Mutating a minibinder against a HEAT repeat protein

A loop phenylalanine, flanked by methionine and leucine, marks this largely helical site on a HEAT repeat domain-containing protein from Actinomycetes. All structures and binding outcomes here are computed predictions, not measurements.

Target: MANLLAWFPEYAPTSIPLLTSFVADEGTPAAAATGLVALGLLGEPSVVPSVRRYLDSPFDELRWASAFALTRLGVTDPGVTDALTAALAHPPARSEEMMFLGGDHLGLAAMALTRTPAATTPRAIDAMLAGLANRTDSEKYYLASELFTLVFPADACEVPRSFGGLSRMQQRVIRFVAEREPSVWPSTAMYALRQWNIPTLHADLRTYVGAGPREQ

Starting binder: SDYAAVVEGERVLFELGLYLSALVVMLVYGIISDEEFEKLKEAAEKEAEKKLKEIADKYNYDGYDEMVKAAKSIMKKVKKKAKRLKKRR

Predicted structure:
Amino acid sequence: MANLLAWFPEYAPTSIPLLTSFVADEGTPAAAATGLVALGLLGEPSVVPSVRRYLDSPFDELRWASAFALTRLGVTDPGVTDALTAALAHPPARSEEMMFLGGDHLGLAAMALTRTPAATTPRAIDAMLAGLANRTDSEKYYLASELFTLVFPADACEVPRSFGGLSRMQQRVIRFVAEREPSVWPSTAMYALRQWNIPTLHADLRTYVGAGPREQ
Amino acid sequence: SDYAAVVEGERVLFELGLYLSALVVMLVYGIISDEEFEKLKEAAEKEAEKKLKEIADKYNYDGYDEMVKAAKSIMKKVKKKAKRLKKRR
Repeated sequence: MANLLAWFPEYAPTSIPLLTSFVADEGTPAAAATGLVALGLLGEPSVVPSVRRYLDSPFDELRWASAFALTRLGVTDPGVTDALTAALAHPPARSEEMMFLGGDHLGLAAMALTRTPAATTPRAIDAMLAGLANRTDSEKYYLASELFTLVFPADACEVPRSFGGLSRMQQRVIRFVAEREPSVWPSTAMYALRQWNIPTLHADLRTYVGAGPREQ
Repeated sequence: SDYAAVVEGERVLFELGLYLSALVVMLVYGIISDEEFEKLKEAAEKEAEKKLKEIADKYNYDGYDEMVKAAKSIMKKVKKKAKRLKKRR
């Protein structure tokens, strides 16, 4: 596990009881969600039962935060992926009380979902695309980064020269991007496209997928 | 490849951001002192920079300095957030 919190395990015995009590006694769902994320990042398997209870919470914030935490703890059953896909499709309102990554719910949910066995299912891909479509702030960067690195692996041995050679999953992602307004892409997405012989200029991308003007 | 280096580097930066946010949580709820927070924050930056250098060397990637600049940007954001949240104490 390449978790940075594993660098300082001496704080887990103190942190776990305090964070567990905080989540149970929370003042707001966003504050409790912060505690759940922190519990997951500590990486101690003994918290799984405490965290799992929140998958069924009436609060959206607790459902996705417990799913994130469970993923970090190695638990990836269907309830976890359901909560993560829901958060990407219907993100909770942003809150100052959510302390992680400036409240980047989409990035956190994507980071968790892409590390589950369900990551490449049509449902998971569609949820991440829905998250990209609901662009109301500049923090979609991590979601885009996670999606492109999942769909276009850096270690591929053979790479097609055309859109038709891409998988259905890959075609779905590229068609989505080509059919929408041009956007600023993260560096990971730009490198992914280049390595996979996919044009980075939007007009060329539309021609690549055959969605551009009838010039061909 | 440069792509592999950027993917691994982005993951280090994302994990750094998560770790630093966890330190802020621990500071706000009194689990660690201000002194411990600053010590752990600086150690995390140094560890992240070490991992970024290992990645750059692994892939012969020239973007090490850009990745370090991104890490320092994350450090600045965390410092501002920690100050803001301590005012509510």

The binder has three helices, the first making most of the contacts. Each step mutates the template, meaning the best design so far.

Step 1 makes V6D, F14P and E15Y in helix 1. V6 touches target S187, T188 and Y191, F14 touches target L101, M111 and Y142, and E15 pairs with target R72. With these mutations, predicted affinity plunges. The binder shifts and the R72 salt bridge disappears. Proline probably also distorts the helix.

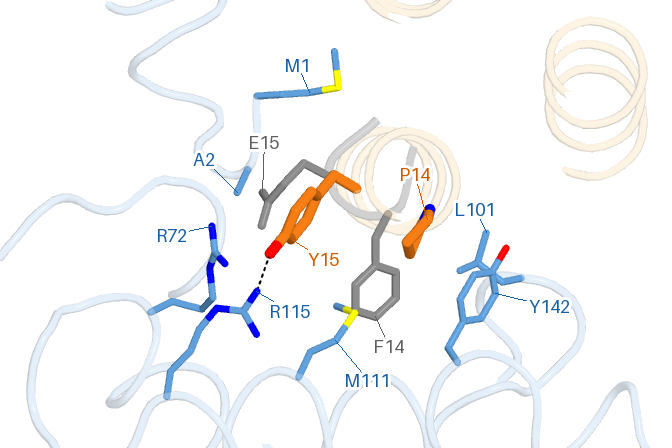
E15Y and F14P near target R72, M111 and Y142, with old side chains gray, new ones orange and target residues blue. In every panel, a dashed line is a polar contact in that particular model; a bond that most other predictions lack is treated as absent in the text.

Step 2 makes F14K, G17A and K51Q. F14 lies against target L101, M111 and Y142, while G17 grazes target L101 and K51 grazes target A2. The predicted effect on binding is favorable, and this becomes the template. K14 keeps M111 and Y142, adding a hydrogen bond to target S145 and a salt bridge to target E146. Lysine plausibly suits this mixed patch with its greasy stem and charged tip, though alanine may also steady the helix.

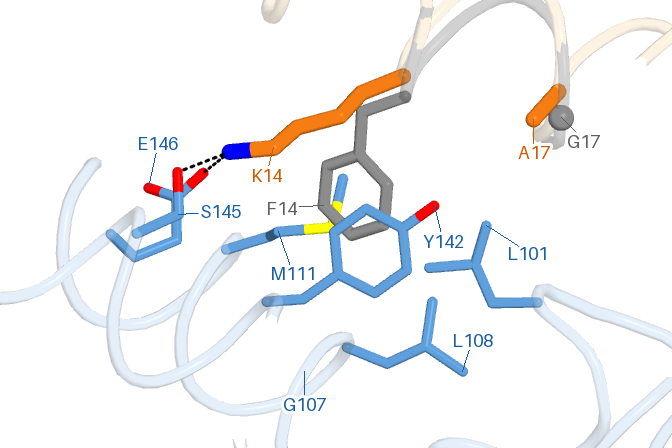
F14K and G17A near target L101, Y142, S145 and E146.

Step 3 makes Y3I, E47M and Q51W. Y3 hydrogen-bonds to the backbone of target F152 and touches A154, Y191, A192 and Q195. In helix 2, E47 and Q51 lie by the target's N-terminus. Against the template, modelled binding is weaker. I3 retains only Y191 and Q195, suggesting that tyrosine's reach and hydroxyl matter.

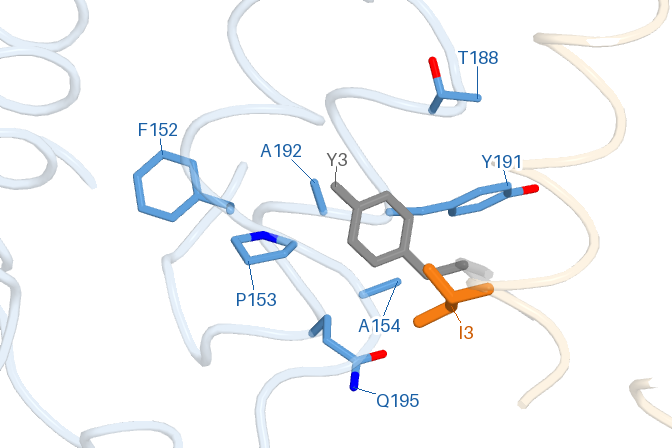
Y3I near target F152, Y191 and Q195.

Step 4 makes E10D, L23F and V24Y. E10 hydrogen-bonds to target S145 and T188, L23 has no steady partner, and V24 brushes target M99. Where these mutations are made, predicted affinity climbs, giving a new template. D10 keeps the S145 bond, F23 meets target L5, and Y24 rests on M99. Binder Y19 gains a hydrogen bond to target R72. The added rings may help by covering hydrophobic surface.

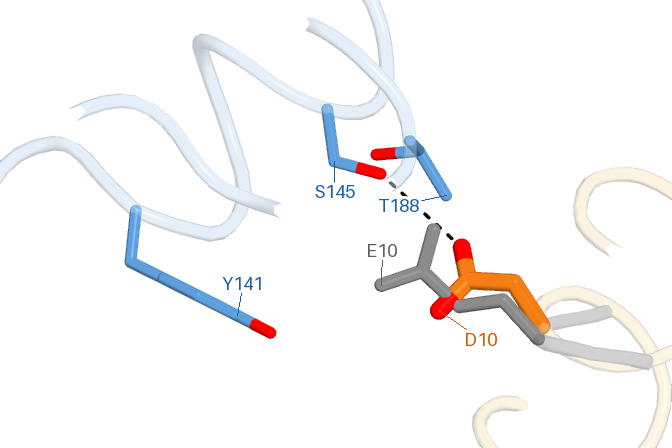
E10D near target S145 and T188.

Step 5 makes Y3W, A43F and R84H. Y3 holds the target F152 backbone, A43 touches target W7, and R84 in helix 3 grazes target E96. The computed effect on binding is unfavorable. F43 adds target L4 and F8, but W3 loses the backbone bond, so an aromatic ring alone seems insufficient there.

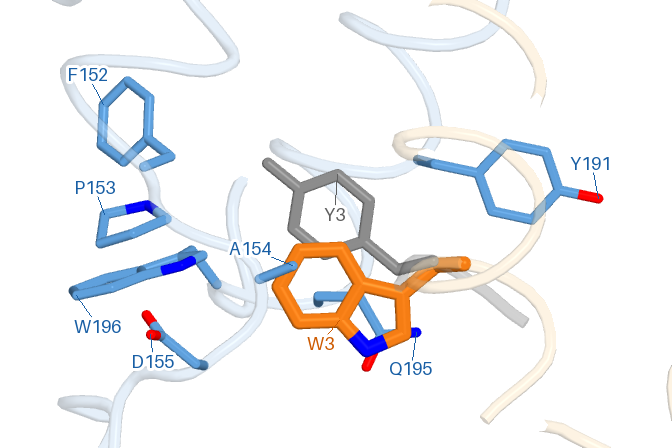
Y3W near target F152, A154 and Y191.

Step 6 makes A22L, Y29A and R88K. A22 touches target A38 and F100, Y29 touches target F22, and R88 pairs with target E97. Predicted binding is about equivalent to the template's, which stays. L22 adds target L41, while A29 and K88 lose their partners. Either gain offsets loss, or those contacts matter little.

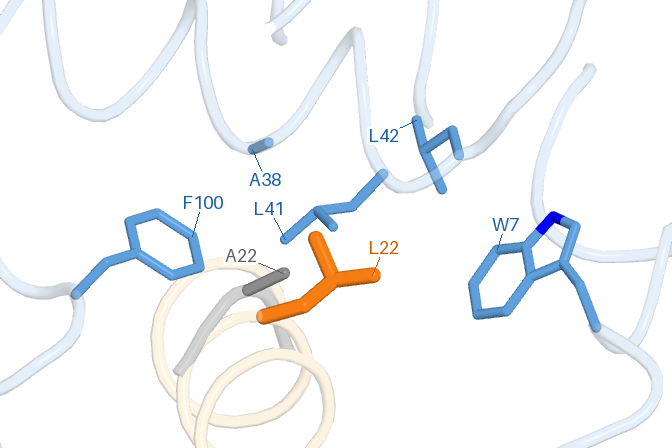
A22L near target A38, L41 and F100.

Step 7 makes K14P, E15K and Y24M. K14 bonds to target S145 and E146, E15 pairs with target R72 and R115, and Y24 covers target M99. With this set, modelled affinity drops sharply. M24 retains M99, but those polar links all vanish. A mid-helix proline and a positive charge near arginines are both likely liabilities.

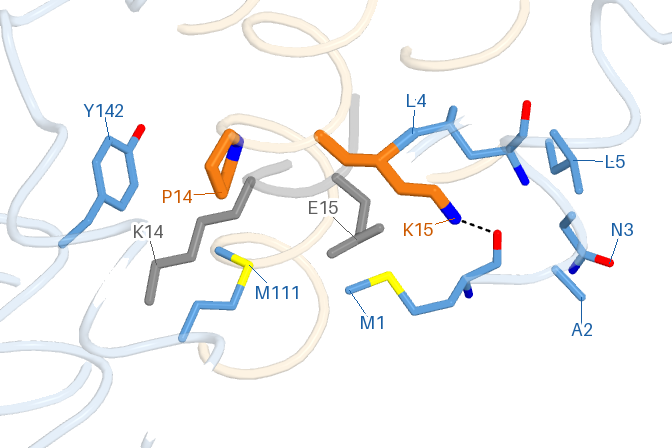
K14P and E15K near target M1, M111 and Y142.

Step 8 makes D2G, I32P and R84T. D2, loop residue I32 and R84 only skim target Y191, S15 and E96, respectively. The predicted effect on binding is unfavorable. P32 and T84 have no steady partners, and binder F23 leaves target L5. So little direct contact changes that altered backbone preferences may be responsible.

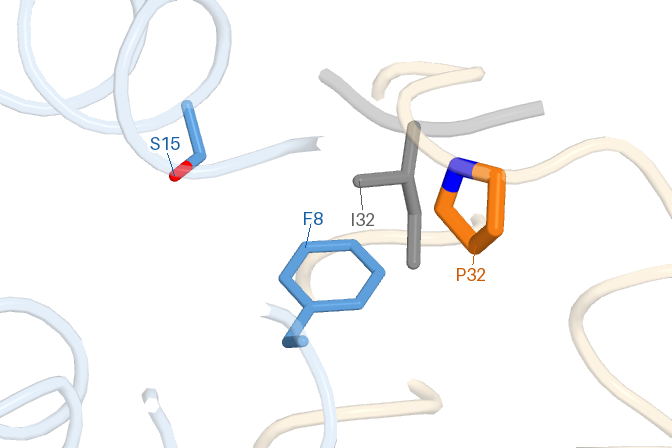
I32P near target F8 and S15.

Step 9 makes L18D, Y19F and Y29N. Binder L18 nestles among target L41, F100, L101 and M111, Y19 hydrogen-bonds to target R72 and the L41 backbone, and Y29 touches target F22. Against the template, computed binding is far weaker. D18 keeps only L41, F19 loses both bonds, and N29 retains F22. Charge in a hydrophobic pocket is probably costly, and the missing hydroxyl may add to it.

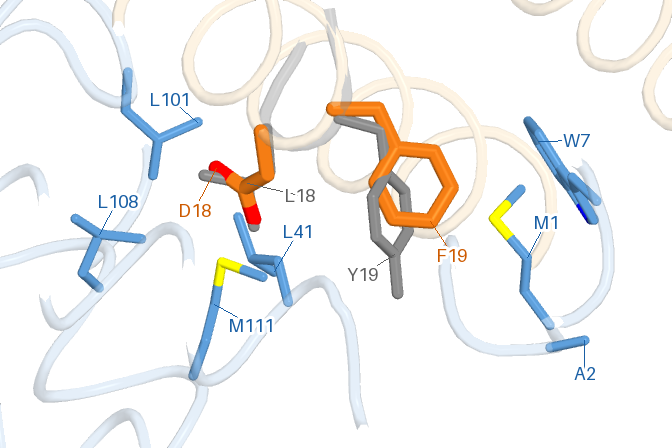
Y19F and L18D near target W7, L41, L101 and M111.

Step 10 makes S21F, A22V and V25I. All three original residues touch target F100, and S21 and V25 also touch M99. Where these mutations are made, predicted affinity slips. F21 meets target M98, V22 meets A38 and L41, and I25 meets T34, but none retains F100. Their combined bulk may crowd the loop, although leucine at 22 was accommodated earlier.

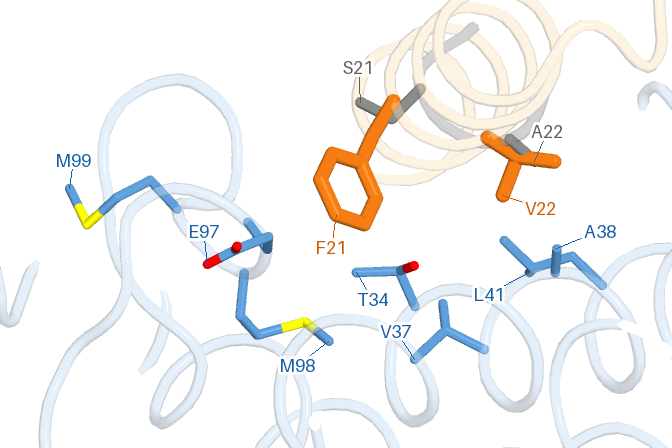
S21F and A22V near target A38, L41 and M98.

Step 11 makes R11D, E15Q and Y24L. R11 sits near the like-charged target R115, E15 pairs with target R72 and R115, and Y24 covers target M99. The modelled effect on binding is unfavorable. Q15 manages a hydrogen bond to R72 but no salt bridge, and L24 loses M99. These losses apparently outweigh any relief of repulsion.

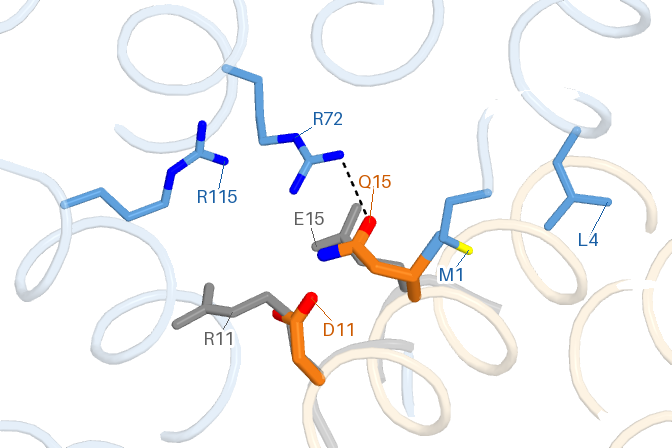
E15Q and R11D near target R72 and R115.

Step 12 makes F23L, Q51K and K86R. F23 touches target L5, Q51 touches target A2, and K86 has no steady partner. Predicted binding is weaker than the template's. L23 moves to target L4, K51 only grazes target M1, and binder Y19 also loses L5. Reverting two earlier mutations may loosen the hold on the target's N-terminus.

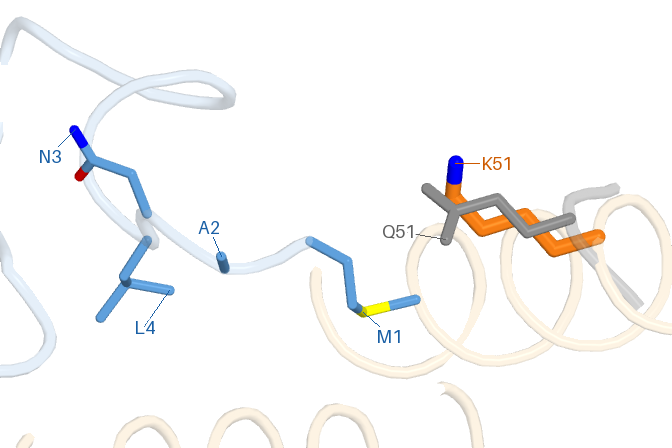
Q51K near target M1, A2 and L4.

Step 13 makes D2M, V7Y and A82M. D2 skims target Y191, V7 touches target T149, and A82 touches target M99. With these in place, computed affinity declines. M2 rests on Y191 and Y7 keeps T149, while M82 loses M99. The contacts offer no clear explanation.

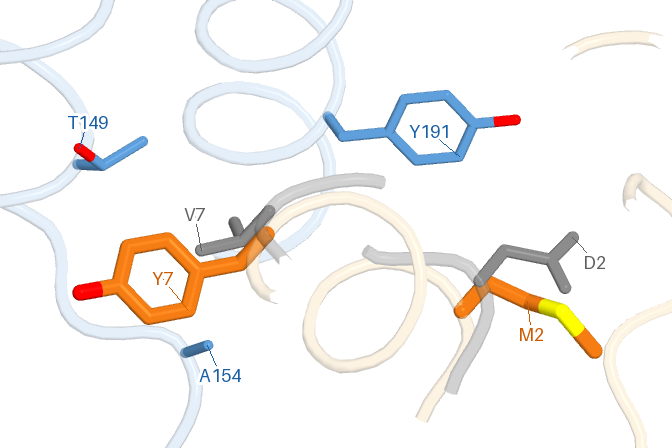
V7Y and D2M near target T149 and Y191.

Step 14 makes Y3T, K14F and A48I. Y3 bonds to the target F152 backbone, K14 to target S145 and E146, and A48 grazes target L4. The predicted effect on binding is unfavorable. T3 bonds to target Q195 instead, F14 touches target L101 and M111 without polar links, and I48 has no steady partner. Both tyrosine and lysine seem hard to replace.

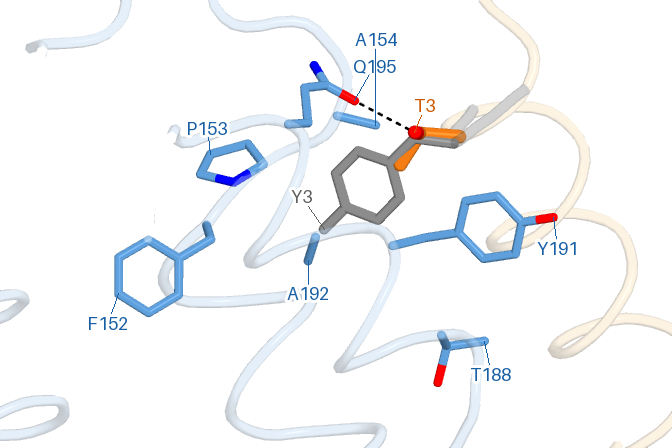
Y3T near target F152, Y191 and Q195.

Step 15 makes E15L, V25S and E36R. E15 pairs with target R72 and R115, V25 touches target M99 and F100, and E36 touches target Y11. Against the template, modelled binding is weaker. R36 keeps Y11, but L15 forms no salt bridges and S25 barely reaches the loop. Lost charge pairing and lost hydrophobic contact could each contribute.

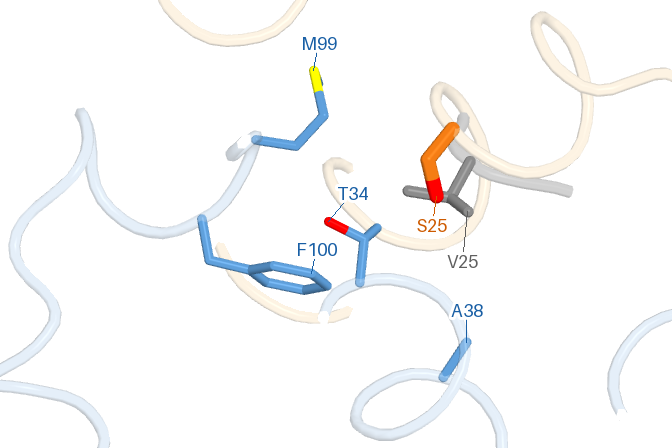
V25S near target M99 and F100.

Step 16 makes E47Q, K81E and L85F. E47 touches target L4, K81 pairs with target E96, and L85 touches target E97. Where these mutations are made, predicted affinity is roughly preserved, and the template stays. E81 bonds to the target G102 backbone, F85 meets target T34 and M99, and binder R88 takes over the E96 salt bridge. Helix 3 seems able to trade partners.

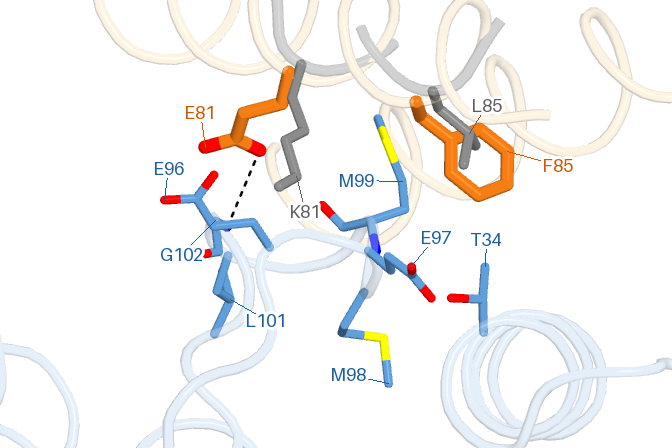
K81E and L85F near target E96, M99 and G102.

The best design comes from step 4 and carries E10D, F14K, G17A, L23F, V24Y and K51Q. It is predicted to bind far better than the start, with a confidently modelled interface.

Final binder: SDYAAVVEGDRVLKELALYLSAFYVMLVYGIISDEEFEKLKEAAEKEAEKQLKEIADKYNYDGYDEMVKAAKSIMKKVKKKAKRLKKRR

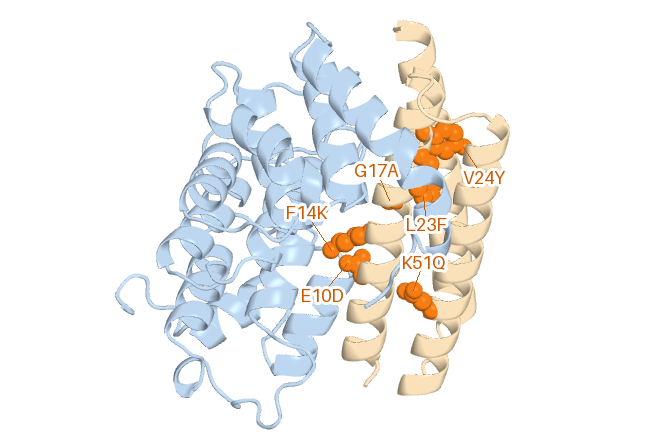
The final complex, with the target pale blue, the binder pale orange and side chains that differ from the start as orange spheres.

No mutation was tested alone, so individual preferences remain inferences. The predictions favor an interface carried by helix 1. Its polar anchors are tyrosine at 3 for the target F152 backbone, lysine at 14 for target S145 and E146, glutamate at 15 for target R72 and R115, and tyrosine at 19 for target R72 and the L41 backbone. Between them, leucine at 18 fills the hydrophobic pocket. Aromatics at 23 and 24 suit target L5 and M99, while compact residues at 21, 22 and 25 fit against target F100. Positions 29, 81, 85 and 88 appear more forgiving. The predictions argue against proline within helix 1, charge at 18, removing the acid at 15, and enlarging 21, 22 and 25 together.